# Mutating an antibody Fv against a DUF5678 domain-containing protein

The target is a DUF5678 domain-containing protein from Lachnospiraceae.

Target sequence: MTKKEKQRLHRELQSYYSKGIPLLLNGKKSTVKGIEKACRIAEAGEYMRDYIQDERGKLLGLSFDYIGKSSP

Starting Fv, with each chain numbered sequentially: VH: QVQLVQSGAEVKKPGSSVKVSCKASGYTFTNFLISWVRQAPGQGLEYLGIINLYNGETNYNEKFKGRVTITADKSTSTAYMELSSLRSEDTAVYYCARKPRGSIDPKLNKDVWGQGTMVTVSS VL: DVVMTQSPLSLPVTLGQPASISCRSSQSLYVRELGDLLYWFQQRPGQSPRRLIYEVSNRDSGVPDRFSGSGSGTDFTLKISRVEAEDVGVYYCMQGKHSPYTFGQGTKLEIK

Predicted starting complex, target first:
Amino acid sequence: MTKKEKQRLHRELQSYYSKGIPLLLNGKKSTVKGIEKACRIAEAGEYMRDYIQDERGKLLGLSFDYIGKSSP
Amino acid sequence: QVQLVQSGAEVKKPGSSVKVSCKASGYTFTNFLISWVRQAPGQGLEYLGIINLYNGETNYNEKFKGRVTITADKSTSTAYMELSSLRSEDTAVYYCARKPRGSIDPKLNKDVWGQGTMVTVSS
Amino acid sequence: DVVMTQSPLSLPVTLGQPASISCRSSQSLYVRELGDLLYWFQQRPGQSPRRLIYEVSNRDSGVPDRFSGSGSGTDFTLKISRVEAEDVGVYYCMQGKHSPYTFGQGTKLEIK
């Protein structure tokens, strides 16, 4: 990830955290730092955001779901 | 009641395209990821790709080299999978599936599948 | 592609007896921060597949506790403690670490 991409991700995650929205990594509870670490290690496109909502569209959580690593 | 209902069986000639629909009901369509999987007669399962219905992002199996396109229509709560340049090897039952959720709500940690759509490619 | 190899491919079992299915991957399925990304699916005759077990050992909602999963790295096992008539079908393992996701060949479980 570039420095600008890391900063953008940090701001995004902090915004959700400050609103009390749970952050998850592959569906399991995580932290801002935990997700940043996973995304820093990963190549682009290895994670997809899953926006978890209730029936009315209220955001209940945000999961970074692992969608796989391309074979070398 | 949560359901994914797919379009009916299709018979296609080699070189043509097929577009299979997957209509969701009983839940908020944009809340879940939808994946597509196929199963050739008497064979195992093969992953095709996934779509994020909230933002439109997709990821595809490279094997299909741009022959597969996954889309959605939020206004009708319907996902689509289109496979082009069909070959006899593409004869299979095609499934859509709603990806389970993680630990936030155990009731949502259960996949939901369409009934399958048989696509037969023959000359 | 990562090759997933199941053993046995055919598994006749007496009602009430245990069953065990082996799955091996050609590469490690361990992902740092996530663990081993190994999944089990069941497909009953004439039905769509359903996921039973995610990330080696976690049962999906509504999956009976007679199903259990174990293993790590490249070697994984699905066990059914007491086979019931409704368990007839084909069982697939799937790896979620490498794109594309790949499935084992399937193990057909039948009642003797």

All structures and binding effects here are computed predictions, not experimental measurements.

## Heavy I104Y and light G96V

Heavy I104, in CDR-H3, rests against target L24 and I52, while light G96, in CDR-L3, grazes target Y66 and G68. Modeling suggests that this mutant gains a great deal of affinity, and it becomes the current lead.

The tyrosine keeps both contacts and adds a backbone hydrogen bond to target G27; the valine also brushes target I67. Larger side chains may fill the interface better, but neither can be credited alone.

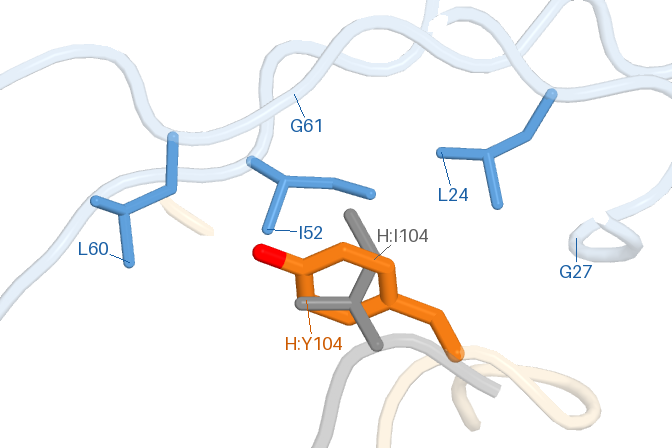
Heavy I104Y near target L24, G27 and I52, with the old side chain gray, the new one orange and target residues blue. The close-ups each come from a single predicted structure, whose polar contacts are dashed; the text goes by what most predictions agree on, which may be fewer bonds.

## Heavy L53A

Heavy L53, in CDR-H2, has no lasting contact with the target. Trimming it to alanine is predicted to compromise affinity severely, so the current lead stands.

The alanine makes no contact either, but heavy T30 and Y104 lose hydrogen bonds to target Q53 and G27, suggesting an indirect effect on loop shape.

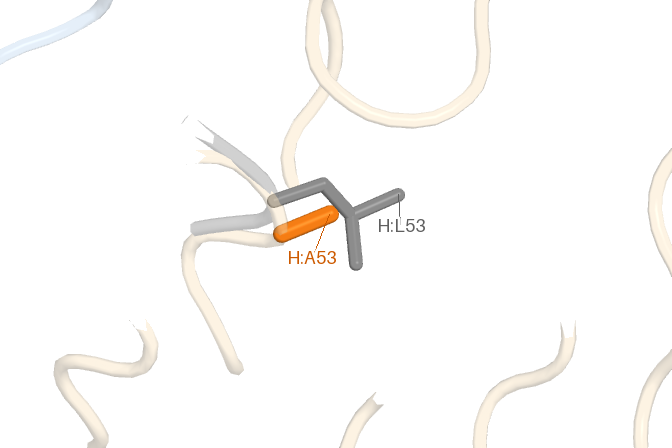
Heavy L53A, with no target residue close enough to draw.

## Heavy N31S and K110T

Heavy N31, in CDR-H1, lies against target Q53 and hydrogen-bonds to its backbone; heavy K110, in CDR-H3, has no stable target partner. With both mutations installed, the Fv is expected to be a superior binder and becomes the current lead.

Serine preserves both interactions with a smaller polar group, and threonine stays off the target. Heavy Y104 trades target I52 for K29. These changes do not clearly explain the gain.

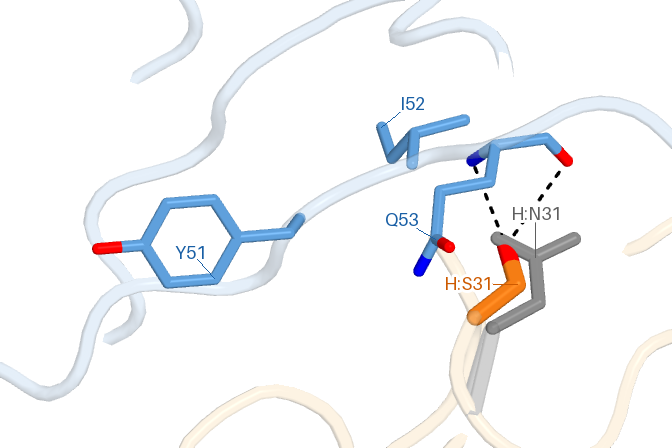
Heavy N31S beside target Y51, I52 and Q53.

## Heavy Y54Q and E57L

In CDR-H2, heavy Y54 leans on target Y51 and Q53, and heavy E57 on target M48. The pair of mutations likely makes a far looser binder than the current lead and is dropped.

No reliable pose emerges, so the new contacts are unknown. Losing the aromatic ring is one possible cause.

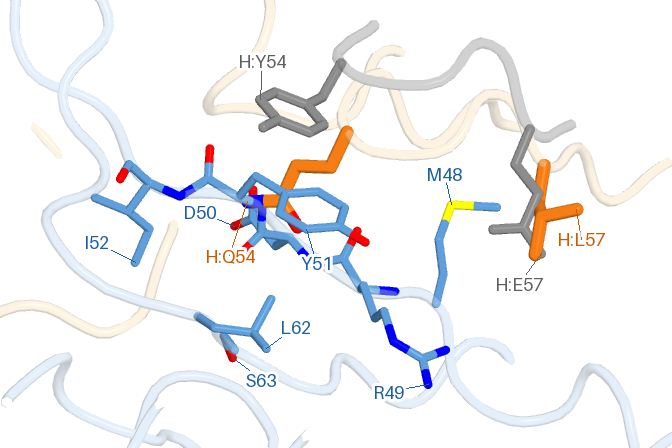
Heavy Y54Q and E57L, overlaid on the earlier pose, near target M48, R49 and Y51.

## Heavy T30Y and G102Y

Heavy T30, in CDR-H1, hydrogen-bonds to target Q53 through both backbone and side chain; heavy G102, in CDR-H3, skims target G27. Against the current lead, this mutant is predicted to lose badly on binding.

Heavy Y102 reaches target N26, but heavy Y30 holds target Q53 by backbone alone, and heavy S31 and Y104 lose hydrogen bonds. The rings may be too bulky for these loops.

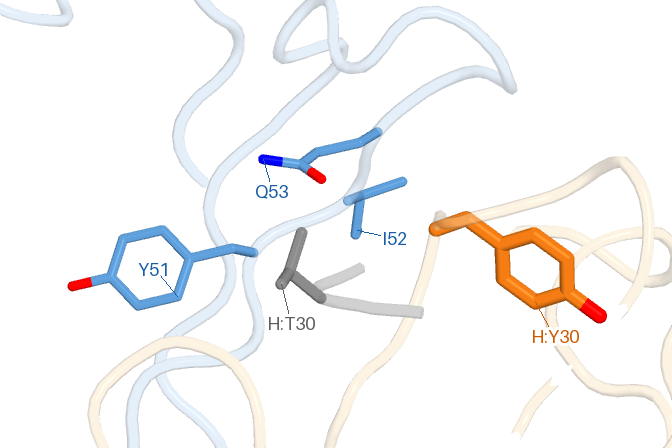
Heavy T30Y near target Y51, I52 and Q53, with the old binder overlaid on the new pose.

## Heavy T30N and S31T

Heavy T30 and S31 both hydrogen-bond to target Q53. Following these mutations, the target is expected to be bound much less well than by the current lead.

The asparagine disengages, and the new threonine touches target Q53 without bonding. CDR-H3 also loses both backbone bonds to target G27. Staying polar is apparently insufficient, since hydrogen bonds also depend on geometry.

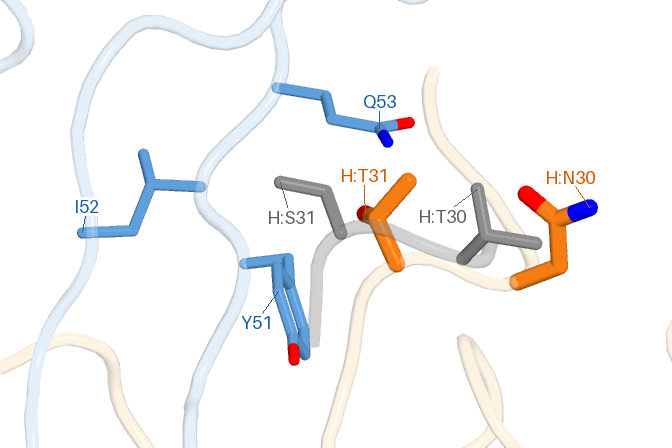
Heavy T30N and S31T beside target Y51, I52 and Q53.

## Light V96F and H98E

In CDR-L3, light V96 grazes target Y66 through G68, and light H98 grazes target G68 and K69. Modeling suggests that the mutant loses much of its affinity.

Phenylalanine now presses on target Y66 and I67, and glutamate on target K69 without a salt bridge. Heavy E57 leaves target M48, so added bulk may shift the fit elsewhere.

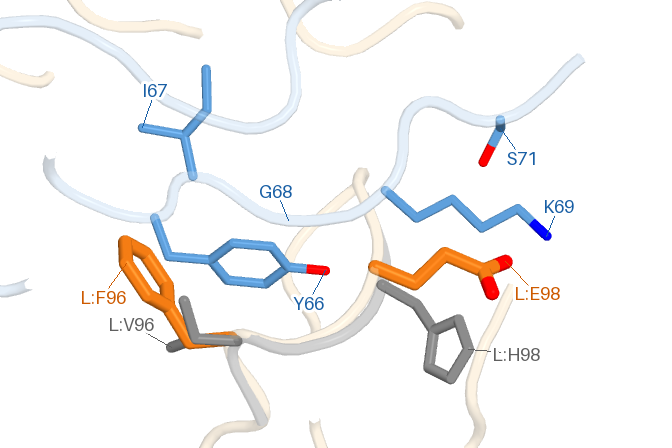
Light V96F and H98E near target Y66, I67, G68 and K69.

## Light V96I and S99V

Light V96 skims target Y66 through G68, while light S99 pairs backbones with target K69. These mutations are predicted to compromise affinity greatly.

Isoleucine adds no contact. Light V99 keeps the backbone bond and settles against target G68 and K69, while heavy T30 loses one bond to target Q53. The local contacts do not explain the loss.

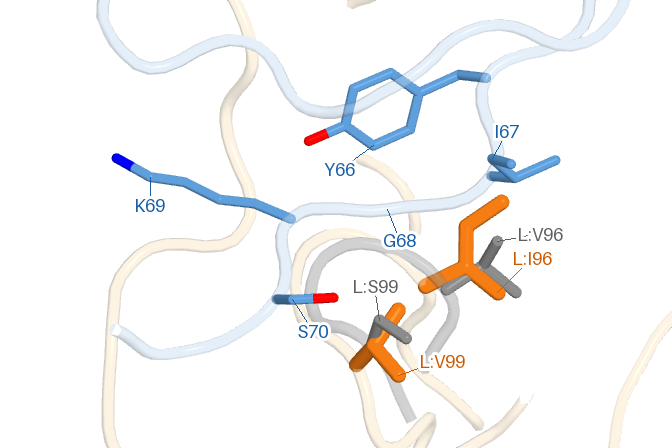
Light V96I and S99V along target Y66 through S70.

## Light S99M

Here light S99, the backbone partner of target K69, changes alone. With methionine installed, the Fv is expected to be a far inferior binder.

Methionine retains that bond, adds another to target S71 and lies against target G68 and K69. As with valine, extra contact brings no benefit; this position may prefer a small polar residue.

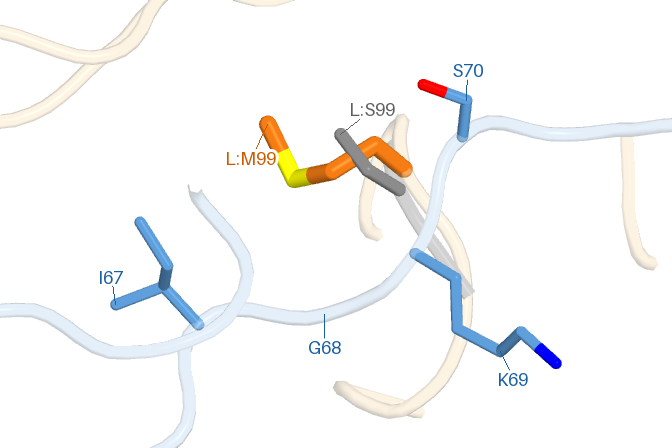
Light S99M beside target I67 through S70.

## Heavy L53A alongside S31 and T110

Heavy L53 still has no stable target contact in the current lead, which now carries heavy S31 and T110. Alanine is predicted to make this Fv a tighter binder, and the mutant becomes the current lead.

No contacts change to explain the gain. The same mutation fared far worse earlier, so its effect may depend on the surrounding sequence, or reflect variability in the predictions.

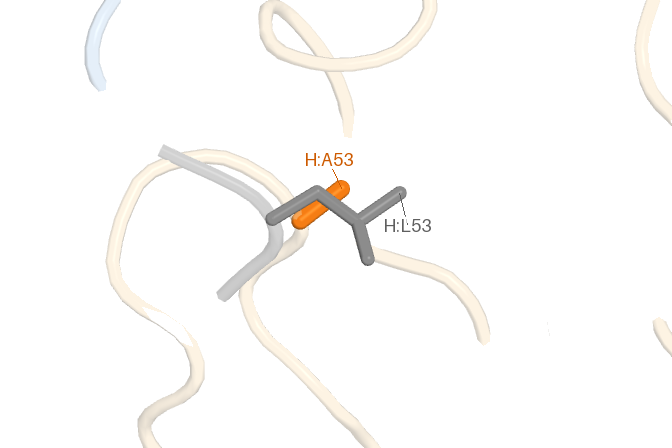
Heavy L53A, with no target residue within drawing range.

## Light L34Y

Light L34, in CDR-L1, nestles among target L25, Y47 and Y66. Against the current lead, tyrosine loses heavily on predicted binding.

It abandons all three for target N26, and light E55 loses its hydrogen bond to that residue. The ring probably cannot fit the hydrophobic patch that leucine occupies.

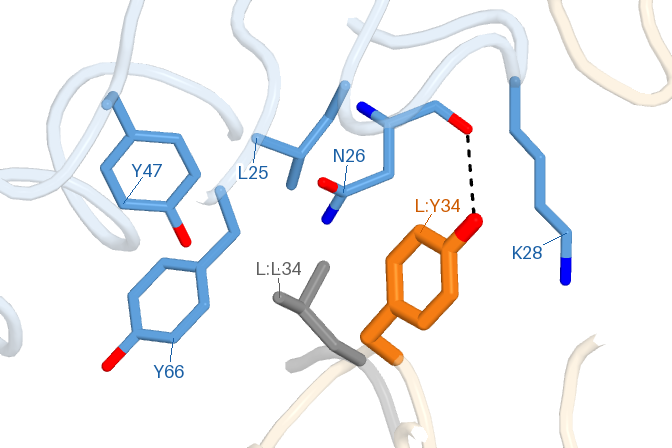
Light L34Y near target L25, N26, Y47 and Y66.

## Heavy S103E and light L34I

Heavy S103, in CDR-H3, pairs backbones with target G27; light L34 covers target L25, Y47 and Y66. Following both mutations, modeled binding is worse than with the current lead.

Those contacts survive, while glutamate adds target K28, without a salt bridge, and isoleucine adds target N26. The contacts leave this decline unexplained.

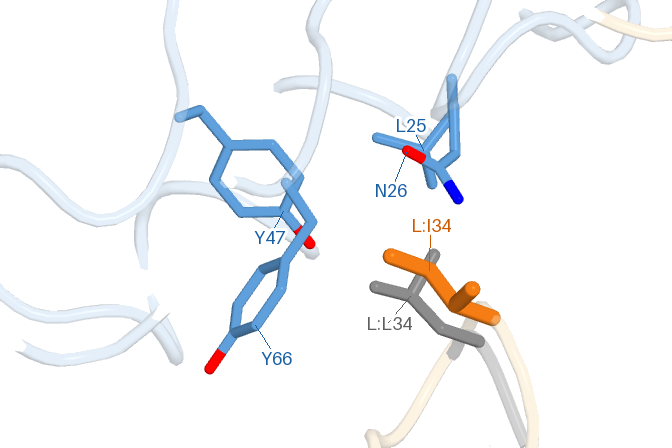
Light L34I among target L25, N26, Y47 and Y66.

## Heavy Y54D and light V96G

Heavy Y54 rests on target Y51 and Q53; light V96, here reverted to glycine, brushes target Y66 through G68. Modeling suggests a large loss of affinity.

Aspartate still touches target Y51 and hydrogen-bonds to Q53, but glycine no longer reaches target I67. Heavy K99 also loses its salt bridge to target D65. Shrinking both side chains may let the interface slip.

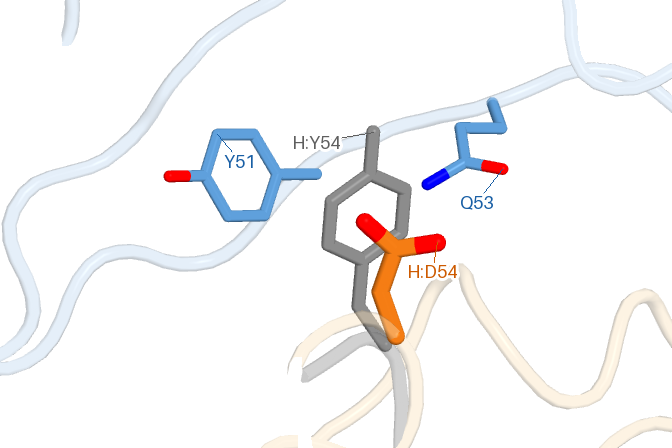
Heavy Y54D beside target Y51 and Q53.

## Heavy K99R and Y104P

In CDR-H3, heavy K99 forms a salt bridge with target D65, while heavy Y104 covers target P22, L24 and K29 and bonds to G27. These mutations sharply compromise predicted affinity.

Arginine keeps the charge but bonds to the backbone of target Y66 instead. Proline, which lacks a backbone NH, disengages from the target. Either loss could account for the result.

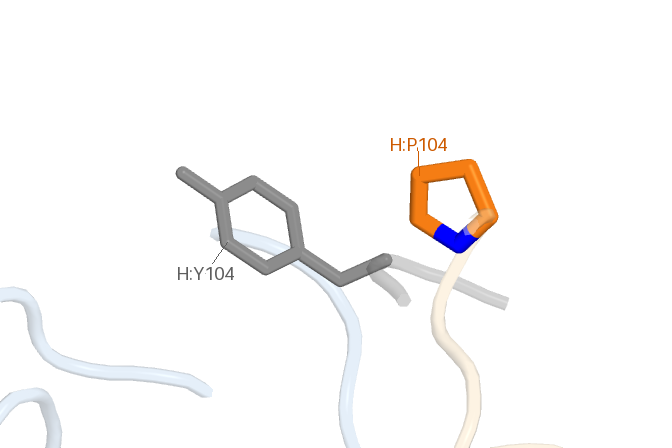
Heavy Y104P, with the old binder overlaid on the new pose and no target residue close enough to draw.

## Heavy G102A and light Y101N

Heavy G102 skims target G27; light Y101, in CDR-L3, lies against target I67 and bonds to its backbone. With both replaced, the Fv is expected to be an inferior binder.

Asparagine keeps the bond but loses the packing. Alanine grazes target G27 and K28, while heavy S103 loses its bond to G27. The missing ring or a stiffer CDR-H3 may be responsible.

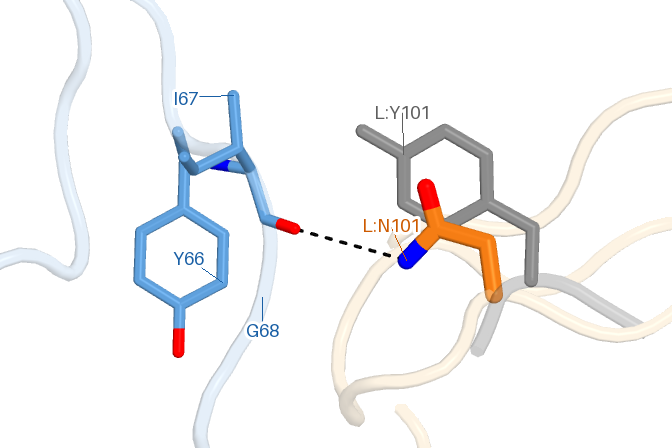
Light Y101N near target Y66, I67 and G68.

## Heavy T30R

Heavy T30 holds target Q53 with two hydrogen bonds. Arginine is predicted to give a much looser binder than the current lead.

Its side chain bonds to target Q53, D54 and E55, but its backbone bond disappears, and heavy T28 loses its bond to target D54. Threonine's compact double grip, which no tested replacement reproduces, may matter more than reach.

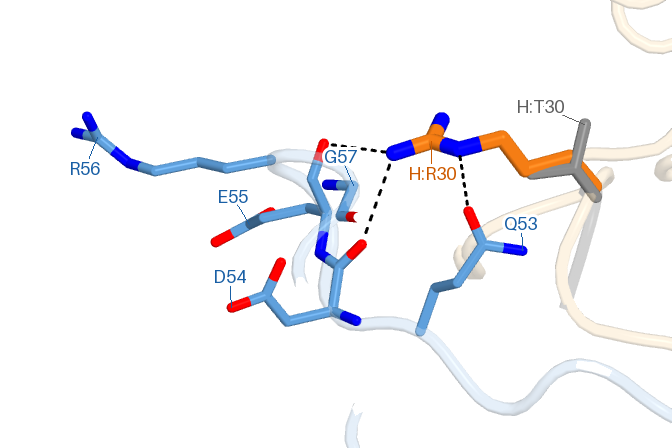
Heavy T30R beside target Q53, D54 and E55.

## Light L34N

Light L34 sits against target L25, Y47 and Y66. Against the current lead, asparagine is predicted to lose on binding by a wide margin.

It hydrogen-bonds to target N26 and Y47 but keeps close packing only with Y66, and light E55 again loses its bond to target N26. Polar bonds seem a poor substitute for hydrophobic coverage here.

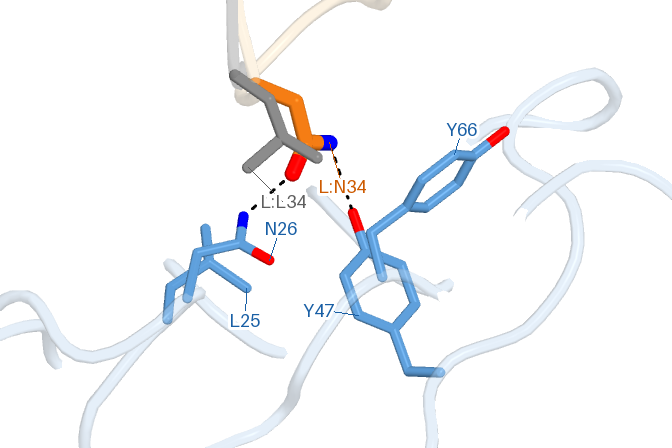
Light L34N among target L25, N26, Y47 and Y66.

## The final design and what the target wants

The best design carries heavy N31S, L53A, I104Y and K110T with light G96V. It is predicted to bind far better than the starting Fv, with moderate confidence in its modeled interface.

Final Fv: VH: QVQLVQSGAEVKKPGSSVKVSCKASGYTFTSFLISWVRQAPGQGLEYLGIINAYNGETNYNEKFKGRVTITADKSTSTAYMELSSLRSEDTAVYYCARKPRGSYDPKLNTDVWGQGTMVTVSS VL: DVVMTQSPLSLPVTLGQPASISCRSSQSLYVRELGDLLYWFQQRPGQSPRRLIYEVSNRDSGVPDRFSGSGSGTDFTLKISRVEAEDVGVYYCMQVKHSPYTFGQGTKLEIK

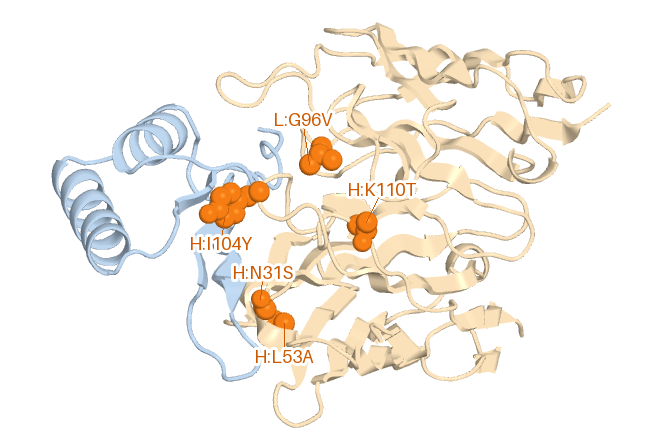
The final complex, with the target pale blue, the binder pale orange and side chains that differ from the start as orange spheres.

The predictions favor small hydroxyl side chains at heavy 30 and 31 to hold target Q53, and leucine at light 34 to cover target L25, Y47 and Y66. They also favor tyrosines at heavy 54, heavy 104 and light 101, against target Y51, L24 and I67 respectively, and lysine at heavy 99 opposite target D65, although these four positions change only in double mutants. Backbone bonds from CDR-H3 to target G27 and from CDR-L3 to target K69 appear worth preserving, with glycine at heavy 102 and serine at light 99.

The predictions disfavor longer side chains at heavy 30, polar or aromatic replacements at light 34 and hydrophobic ones at light 99. More tentatively, they disfavor anything larger than valine at light 96. Overall, they favor preserving the existing fit over simply adding contacts.